# A minibinder for a Plesiomonas DNA repair protein

Our target is methylated-DNA--protein-cysteine methyltransferase from Plesiomonas, which removes alkyl damage from DNA.

Here is its sequence: MYYVKYASPLGGLLLIADRHGLRHLYLPSENPPHNPLWQAGKNRPLEQACDFLDAYFAGKKPSAEQLLLAPVGTPFQQQVWQQLLQIPYAGTRCYGDIAQRIGNPKAVRAVGGAIGANPLAIIIPCHRVLGKDRSLTGYSGGLPIKTALLTLEGVTWHEKKVPKTA

We start from this 82-residue minibinder: QSKREKKLKRKAKKILKKAKKNGKSIKEVIRLFKKAFRKNKPNESDRALFFALFIEFLKKRGKASSSHLRIAFKLFVKLVDQ

Co-folded model of the target and the binder:
Amino acid sequence: MYYVKYASPLGGLLLIADRHGLRHLYLPSENPPHNPLWQAGKNRPLEQACDFLDAYFAGKKPSAEQLLLAPVGTPFQQQVWQQLLQIPYAGTRCYGDIAQRIGNPKAVRAVGGAIGANPLAIIIPCHRVLGKDRSLTGYSGGLPIKTALLTLEGVTWHEKKVPKTA
Amino acid sequence: QSKREKKLKRKAKKILKKAKKNGKSIKEVIRLFKKAFRKNKPNESDRALFFALFIEFLKKRGKASSSHLRIAFKLFVKLVDQ
Repeated sequence: MYYVKYASPLGGLLLIADRHGLRHLYLPSENPPHNPLWQAGKNRPLEQACDFLDAYFAGKKPSAEQLLLAPVGTPFQQQVWQQLLQIPYAGTRCYGDIAQRIGNPKAVRAVGGAIGANPLAIIIPCHRVLGKDRSLTGYSGGLPIKTALLTLEGVTWHEKKVPKTA
Repeated sequence: QSKREKKLKRKAKKILKKAKKNGKSIKEVIRLFKKAFRKNKPNESDRALFFALFIEFLKKRGKASSSHLRIAFKLFVKLVDQ
């Protein structure tokens, strides 16, 4: 297992991969596990992921198709993450759309759980999922990071106003 | 938290408004953000907020080309490392 620290405008990211591909991308707000058996360095999946992130933060709309992705999850999670990968740059979907696309329109809550379990933030674009009302709803990396990613892509959303009194 | 975020957002918007009025470069705007961070230790949400506000500022001025975003990337990385 190889790991690399990526310096992003949002803070340090930690990426891990093996010969099968990218396993995890940890956002700056997350607490990655410490594993003394992991080796610092860039294998080919990590090199390609860093090139993807360079292009992404430069606004170049890179495709994840050339990346070797190996996220670990249940068959249901894998179905959801594959649908997330279909959301184009600057596109959005709601949770119900994802549930329909995996053939289980009633599983909206379970879809939300699988989206929150996405191990490859940014690359598997869970930040592009909004509420049906276009509210941000949530993000495992925190809403400030979600809004920064959406702002970079030129996506708008509904913000709730803070009451004046109190 | 919400009050802290609003205060930092107003401070960042004030810096950006002044920078437009005075014709400040991207590099000078990042310096002003760095000064603002010295007194208030930035967390991940502060960095994300400032980056988002700066991207919006560039887009509203028609200065959000890939080369402008690369400059913003490089300067915000330096800000995070310090």

The target's site includes a loop around Pro9 and Leu10, the stretch from Phe57 to Lys60, and a helix bearing Pro144 through Leu152. Binder helices 3 and 4 face it. We compare each mutant with the parent, meaning the best design so far. All structures and outcomes here are computed, and none is measured.

## Around the target's Ala58 and Pro9

We begin with I26D, R47W and S66P. Binder Ile26 has no steady target contact, Arg47 grazes the target's Pro9 loop, and Ser66 hydrogen-bonds to the backbone of target Ala58. For this mutant, predicted binding deteriorates sharply. No reliable pose emerges. Proline lacks serine's hydroxyl, though either other substitution could be responsible.

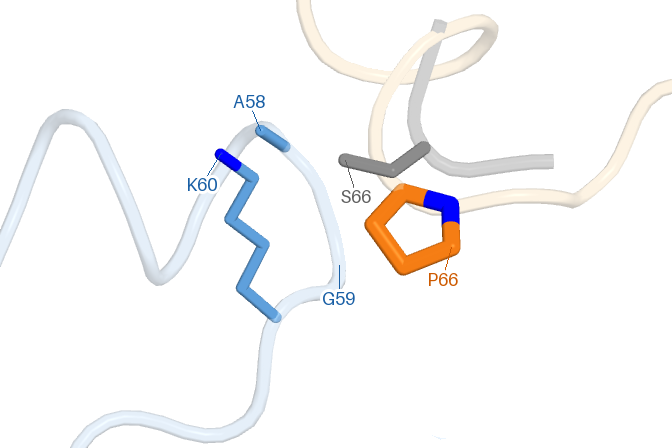
S66P overlaid on the parent's pose, with the old side chain gray, the new orange, and target Ala58, Gly59 and Lys60 blue. The close-ups each come from a single predicted structure, whose polar contacts are dashed; the description keeps to bonds found in a majority of the models.

Next come K6F, away from the interface, and F76I, where binder Phe76 rests on target Pro9. As a result, predicted affinity is lost. Ile76 only brushes Pro9, and binder Lys59 loses its hydrogen bond to target Leu152. Isoleucine may reach less well in this parent, but K6F could also contribute.

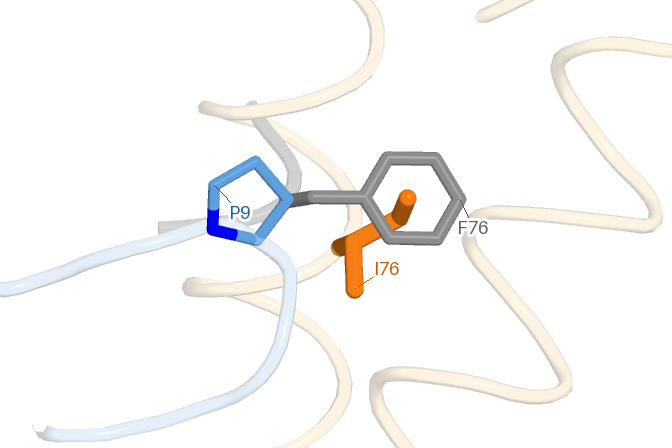
F76I beside target Pro9.

Now take E44Q, A48I and F73L. Binder Glu44 touches target Pro28 and Ser29, Ala48 meets target Pro144 and Ile145, and Phe73 spans target Tyr6, Pro9 and Phe57. The trio is predicted to weaken binding greatly. With no dependable pose, crowding by the branched isoleucine is only a guess.

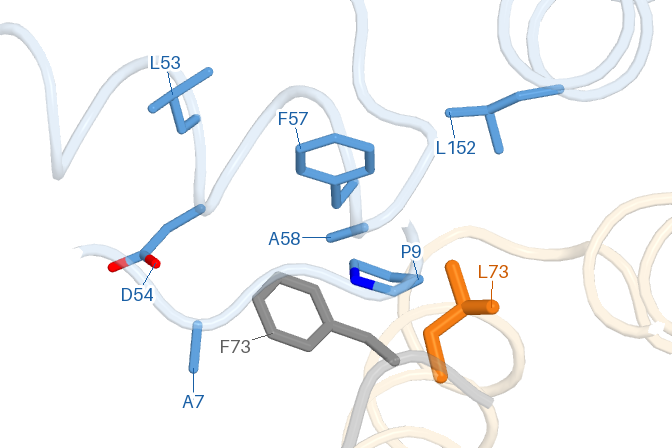
F73L among target residues including Pro9, Phe57 and Ala58.

S45T and F76H change binder residues lying against target Pro144 and Pro9, respectively. Here, computed binding deteriorates badly. The binder cannot be placed reliably; perhaps polar histidine suits the proline ring less well.

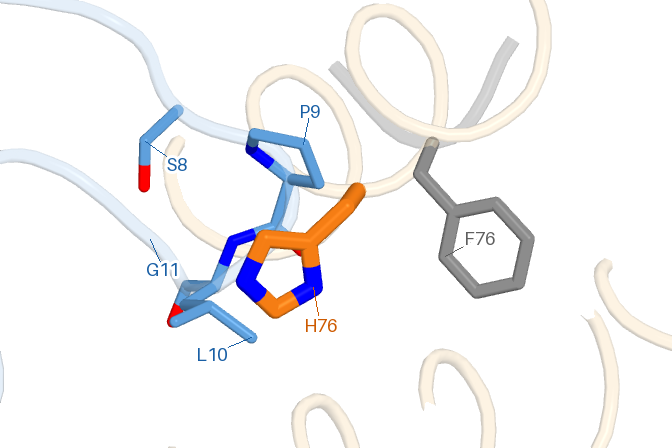
F76H on the parent's pose, beside target Ser8 through Gly11.

## Along helix 3

F51D, E56Y and F76I follow. Binder Phe51 covers target Pro9 and Leu10, Glu56 meets target Thr151, and Phe76 touches Pro9. As a result, much predicted affinity is lost. The pose is uncertain, but burying aspartate's charge against nonpolar residues is a plausible cost.

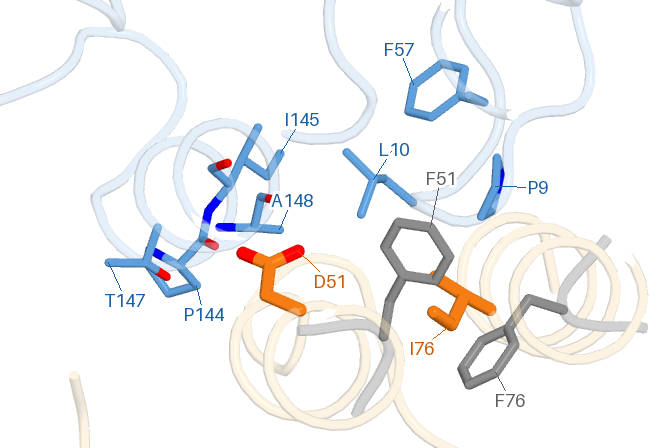
F51D and F76I on the parent's pose, near target Pro9, Leu10 and Phe57.

F51Y changes that same ring, while K59R replaces a lysine hydrogen-bonded to the backbone of target Thr151 and Leu152. The pair strengthens predicted binding, giving us a new parent. Tyr51 keeps the ring's contacts, and Arg59 keeps both bonds while reaching target Gly154. That extra reach may help, although some packing on target Thr151 and Lys60 disappears.

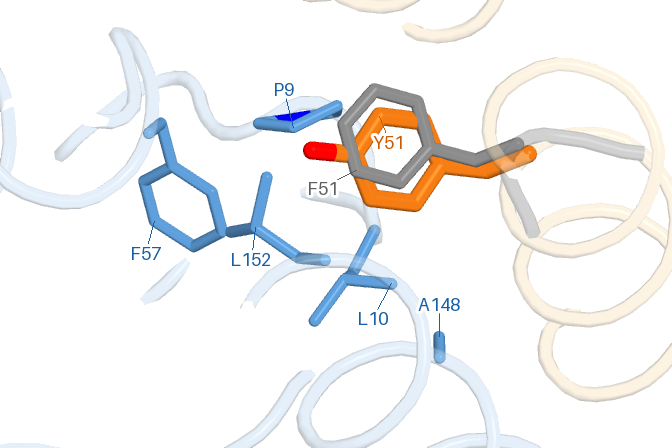
F51Y with target Pro9, Leu10, Phe57, Ala148 and Leu152.

A52L and L69F enlarge binder residues touching target Ala148 and Leu152, respectively. For this mutant, modelled binding deteriorates steeply. No convincing pose remains, possibly because leucine cannot fit where alanine approaches the target helix.

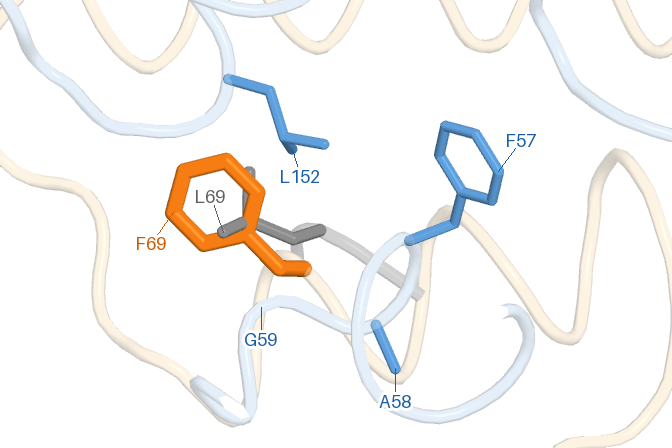
L69F near target Phe57, Ala58, Gly59 and Leu152.

## The middle of helix 4

Consider P42A, R47A and F73A. Binder Pro42 sits in a loop without steady contact, Arg47 grazes target Leu10, and Phe73 now touches target Pro9, Asp54, Phe57 and Ala58. With these substitutions, predicted affinity is gained, and all three carry forward.

Ala73 retains only Pro9, but Ala47 settles against Leu10, binder Leu69 regains Ala58, and binder Glu44 hydrogen-bonds to the backbone of target Gly12. Smaller side chains may let the helices seat differently, though we cannot credit any one alone.

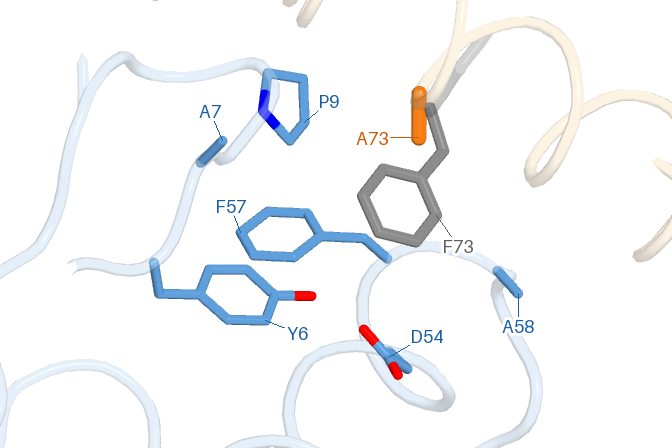
F73A facing target residues including Pro9, Asp54 and Phe57.

L69F returns, with R70A. Both original residues touch target Ala58; Leu69 also meets target Leu152, and Arg70 lies near the like charge of target Lys60. The pair leaves predicted binding about unchanged, so the parent stays. Packing persists and the charge pairing disappears. This tolerance points toward A52L as the earlier problem, although the background differs.

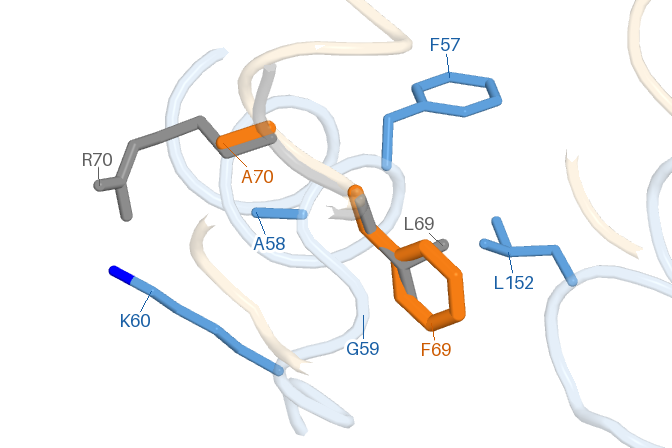
L69F and R70A with target Ala58, Lys60 and Leu152.

## The edges of the interface

Next are E44Q, A73E and D81F. Binder Glu44 bonds to target Gly12, Ala73 touches target Pro9, and Asp81 skims target Ala7. For this mutant, expected binding deteriorates severely. We have no trustworthy pose, but a charge beside Pro9 may be costly.

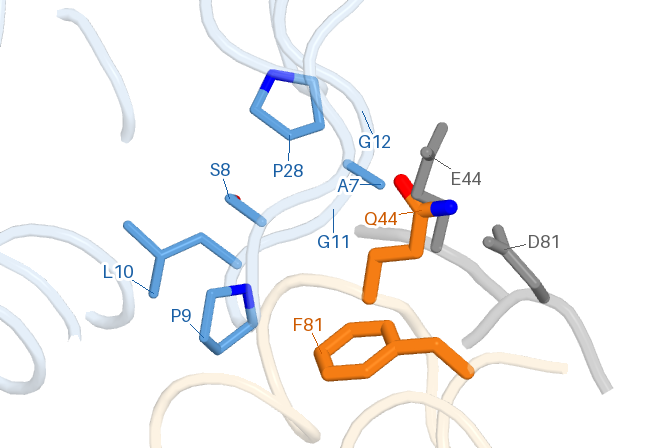
E44Q and D81F with target Ala7 through Gly12 and Pro28.

Now E5L, R59Y and V77Y. Binder Glu5 grazes target Pro144, Arg59 bonds to target Thr151 and Leu152, and Val77 lies along target Ala7 to Pro9. As a result, predicted affinity falls a long way. The placement is unresolved; tyrosine may fail to replace arginine's bonds, or crowd valine's spot.

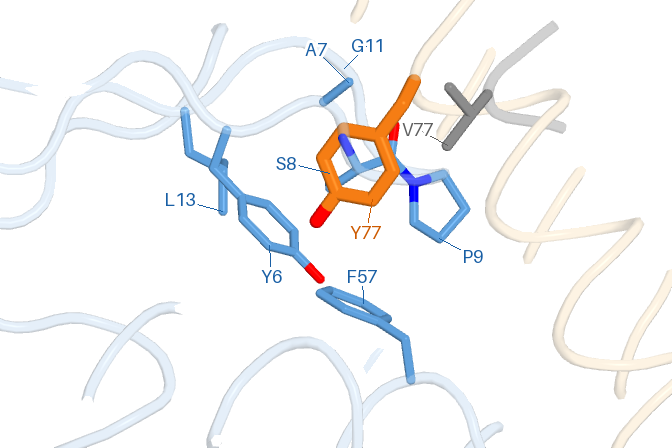
V77Y on the parent's pose, near target Ala7, Ser8 and Pro9.

E5V and L49Q change binder residues that skim target Pro144, while S66A changes the serine bonded to target Ala58. Together they greatly weaken computed binding. Gln49 gains packing on Pro144, but Ala66 makes no hydrogen bond. Binder Leu69 leaves Ala58, and Ala73 trades target Pro9 for Phe57, suggesting that helix 4 shifts.

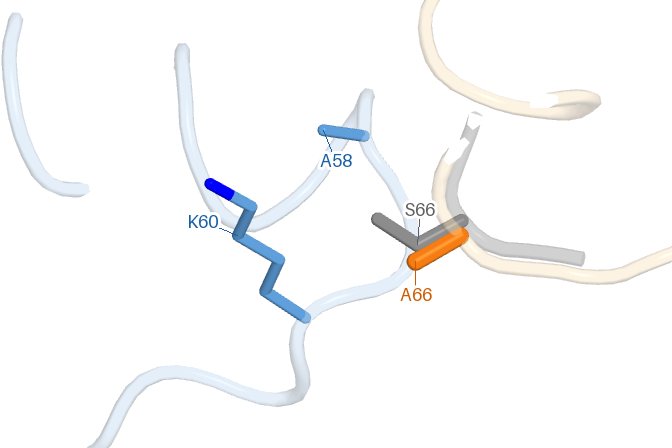
S66A beside target Ala58 and Lys60.

With E56R, A73E and V77M, we alter a light contact with target Thr151 and two binder residues resting on target Pro9. Modelled binding deteriorates sharply. No clear pose forms, as with the previous A73E mutant, which adds suspicion of that charge without isolating it.

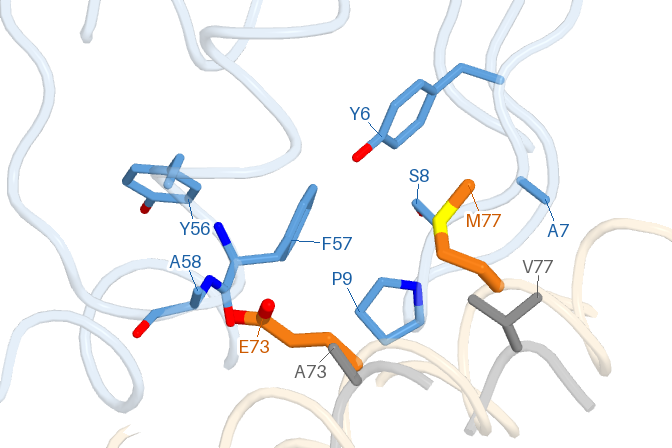
V77M and A73E on the parent's pose, near target Ala7, Pro9 and Phe57.

E44L and R59L replace the binder's hydrogen-bond partners for target Gly12, Thr151 and Leu152, while F76V shrinks a residue on target Pro9. As a result, much expected affinity is lost. There is no reliable structure to inspect, but leucine side chains cannot hydrogen-bond, which may matter.

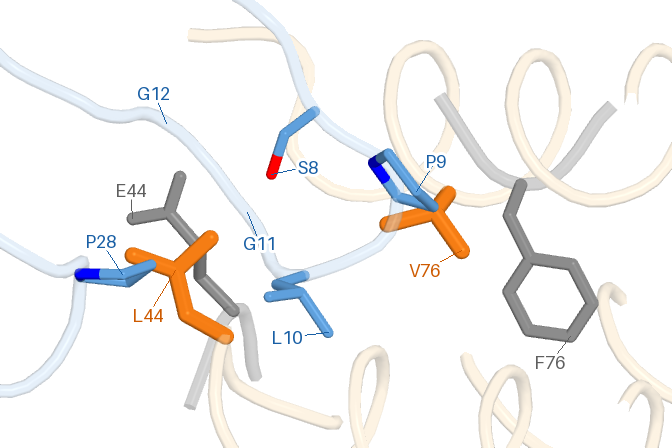
E44L and F76V on the parent's pose, near target Pro9, Gly12 and Pro28.

E56N and S66T change the binder glutamate grazing target Thr151 and the serine bonded to target Ala58. They leave predicted binding essentially unchanged, and we keep the parent. Thr66 touches target Lys60 without the Ala58 bond, while binder Ala73 adds target Phe57. So that bond appears dispensable here.

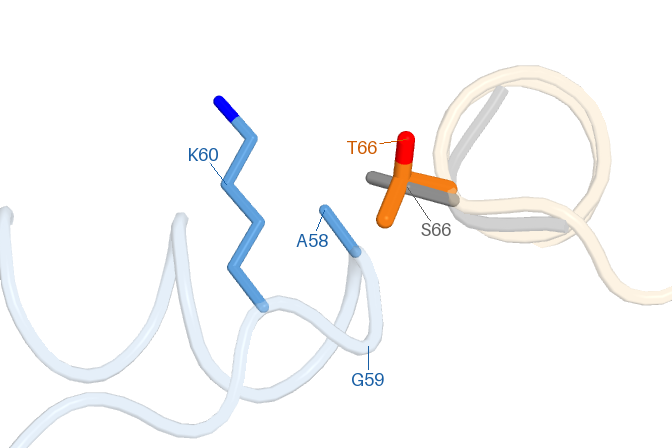
S66T beside target Ala58, Gly59 and Lys60.

## Between the target's Leu10 and Pro144

Take K35R, A48P and F76I. Binder Lys35 has no steady contact, Ala48 meets target Pro144 and Ile145, and Phe76 rests on target Pro9. For this mutant, predicted binding improves, and all three are kept.

Pro48 adds target Leu10, Ile76 holds Pro9, and binder Tyr51 reaches target Phe57, although Ala47 and Arg59 lose some packing. Arg35 stays off the interface. Proline often disrupts helices, but early in helix 3 it may be tolerated and fill a nonpolar gap. F76I also appeared in poorer mutants, so its company seems to matter.

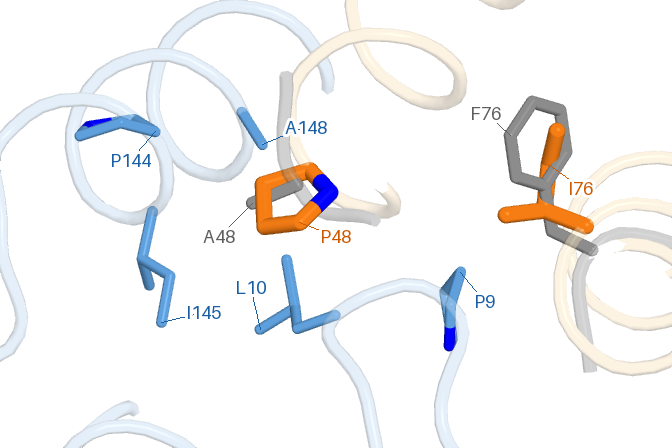
A48P and F76I with target Pro9, Leu10, Pro144, Ile145 and Ala148.

## The whole interface

That mutant is our best overall, with a confidently modelled interface and far better predicted binding than the start. It carries K35R, P42A, R47A, A48P, F51Y, K59R, F73A and F76I.

Its sequence is: QSKREKKLKRKAKKILKKAKKNGKSIKEVIRLFKRAFRKNKANESDAPLFYALFIEFLRKRGKASSSHLRIAAKLIVKLVDQ

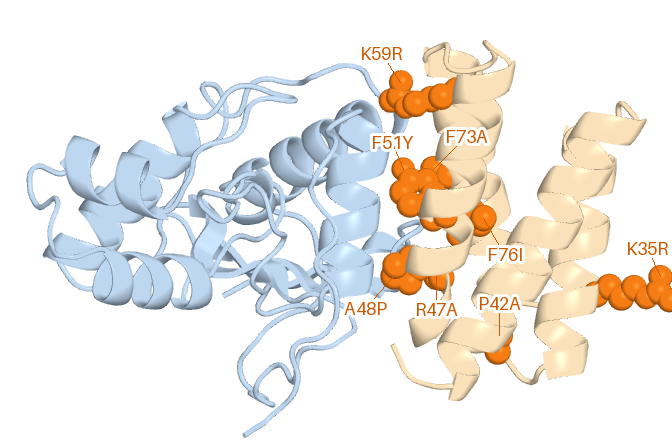
The final complex, with the target pale blue, the binder pale orange, and side chains differing from the start as orange spheres.

What does this target want? The predictions favor nonpolar cover for its Pro9 and Leu10: an aromatic ring at binder position 51, compact proline at 48, alanine at 47 and 73, and hydrophobic residues at 76 and 77. Binder Ala52 and Ile55 line the target helix, while 69 accepts leucine or, alongside R70A, phenylalanine.

Around that core, they favor polar binder residues meeting the target's backbone: glutamate at 44, arginine at 59, and serine at 66, where threonine is also tolerated. They argue against charge at 51 or 73, extra bulk at 52 or 77, and replacing the polar edge with hydrophobic side chains. Because every mutant combines substitutions, each of these preferences remains an inference.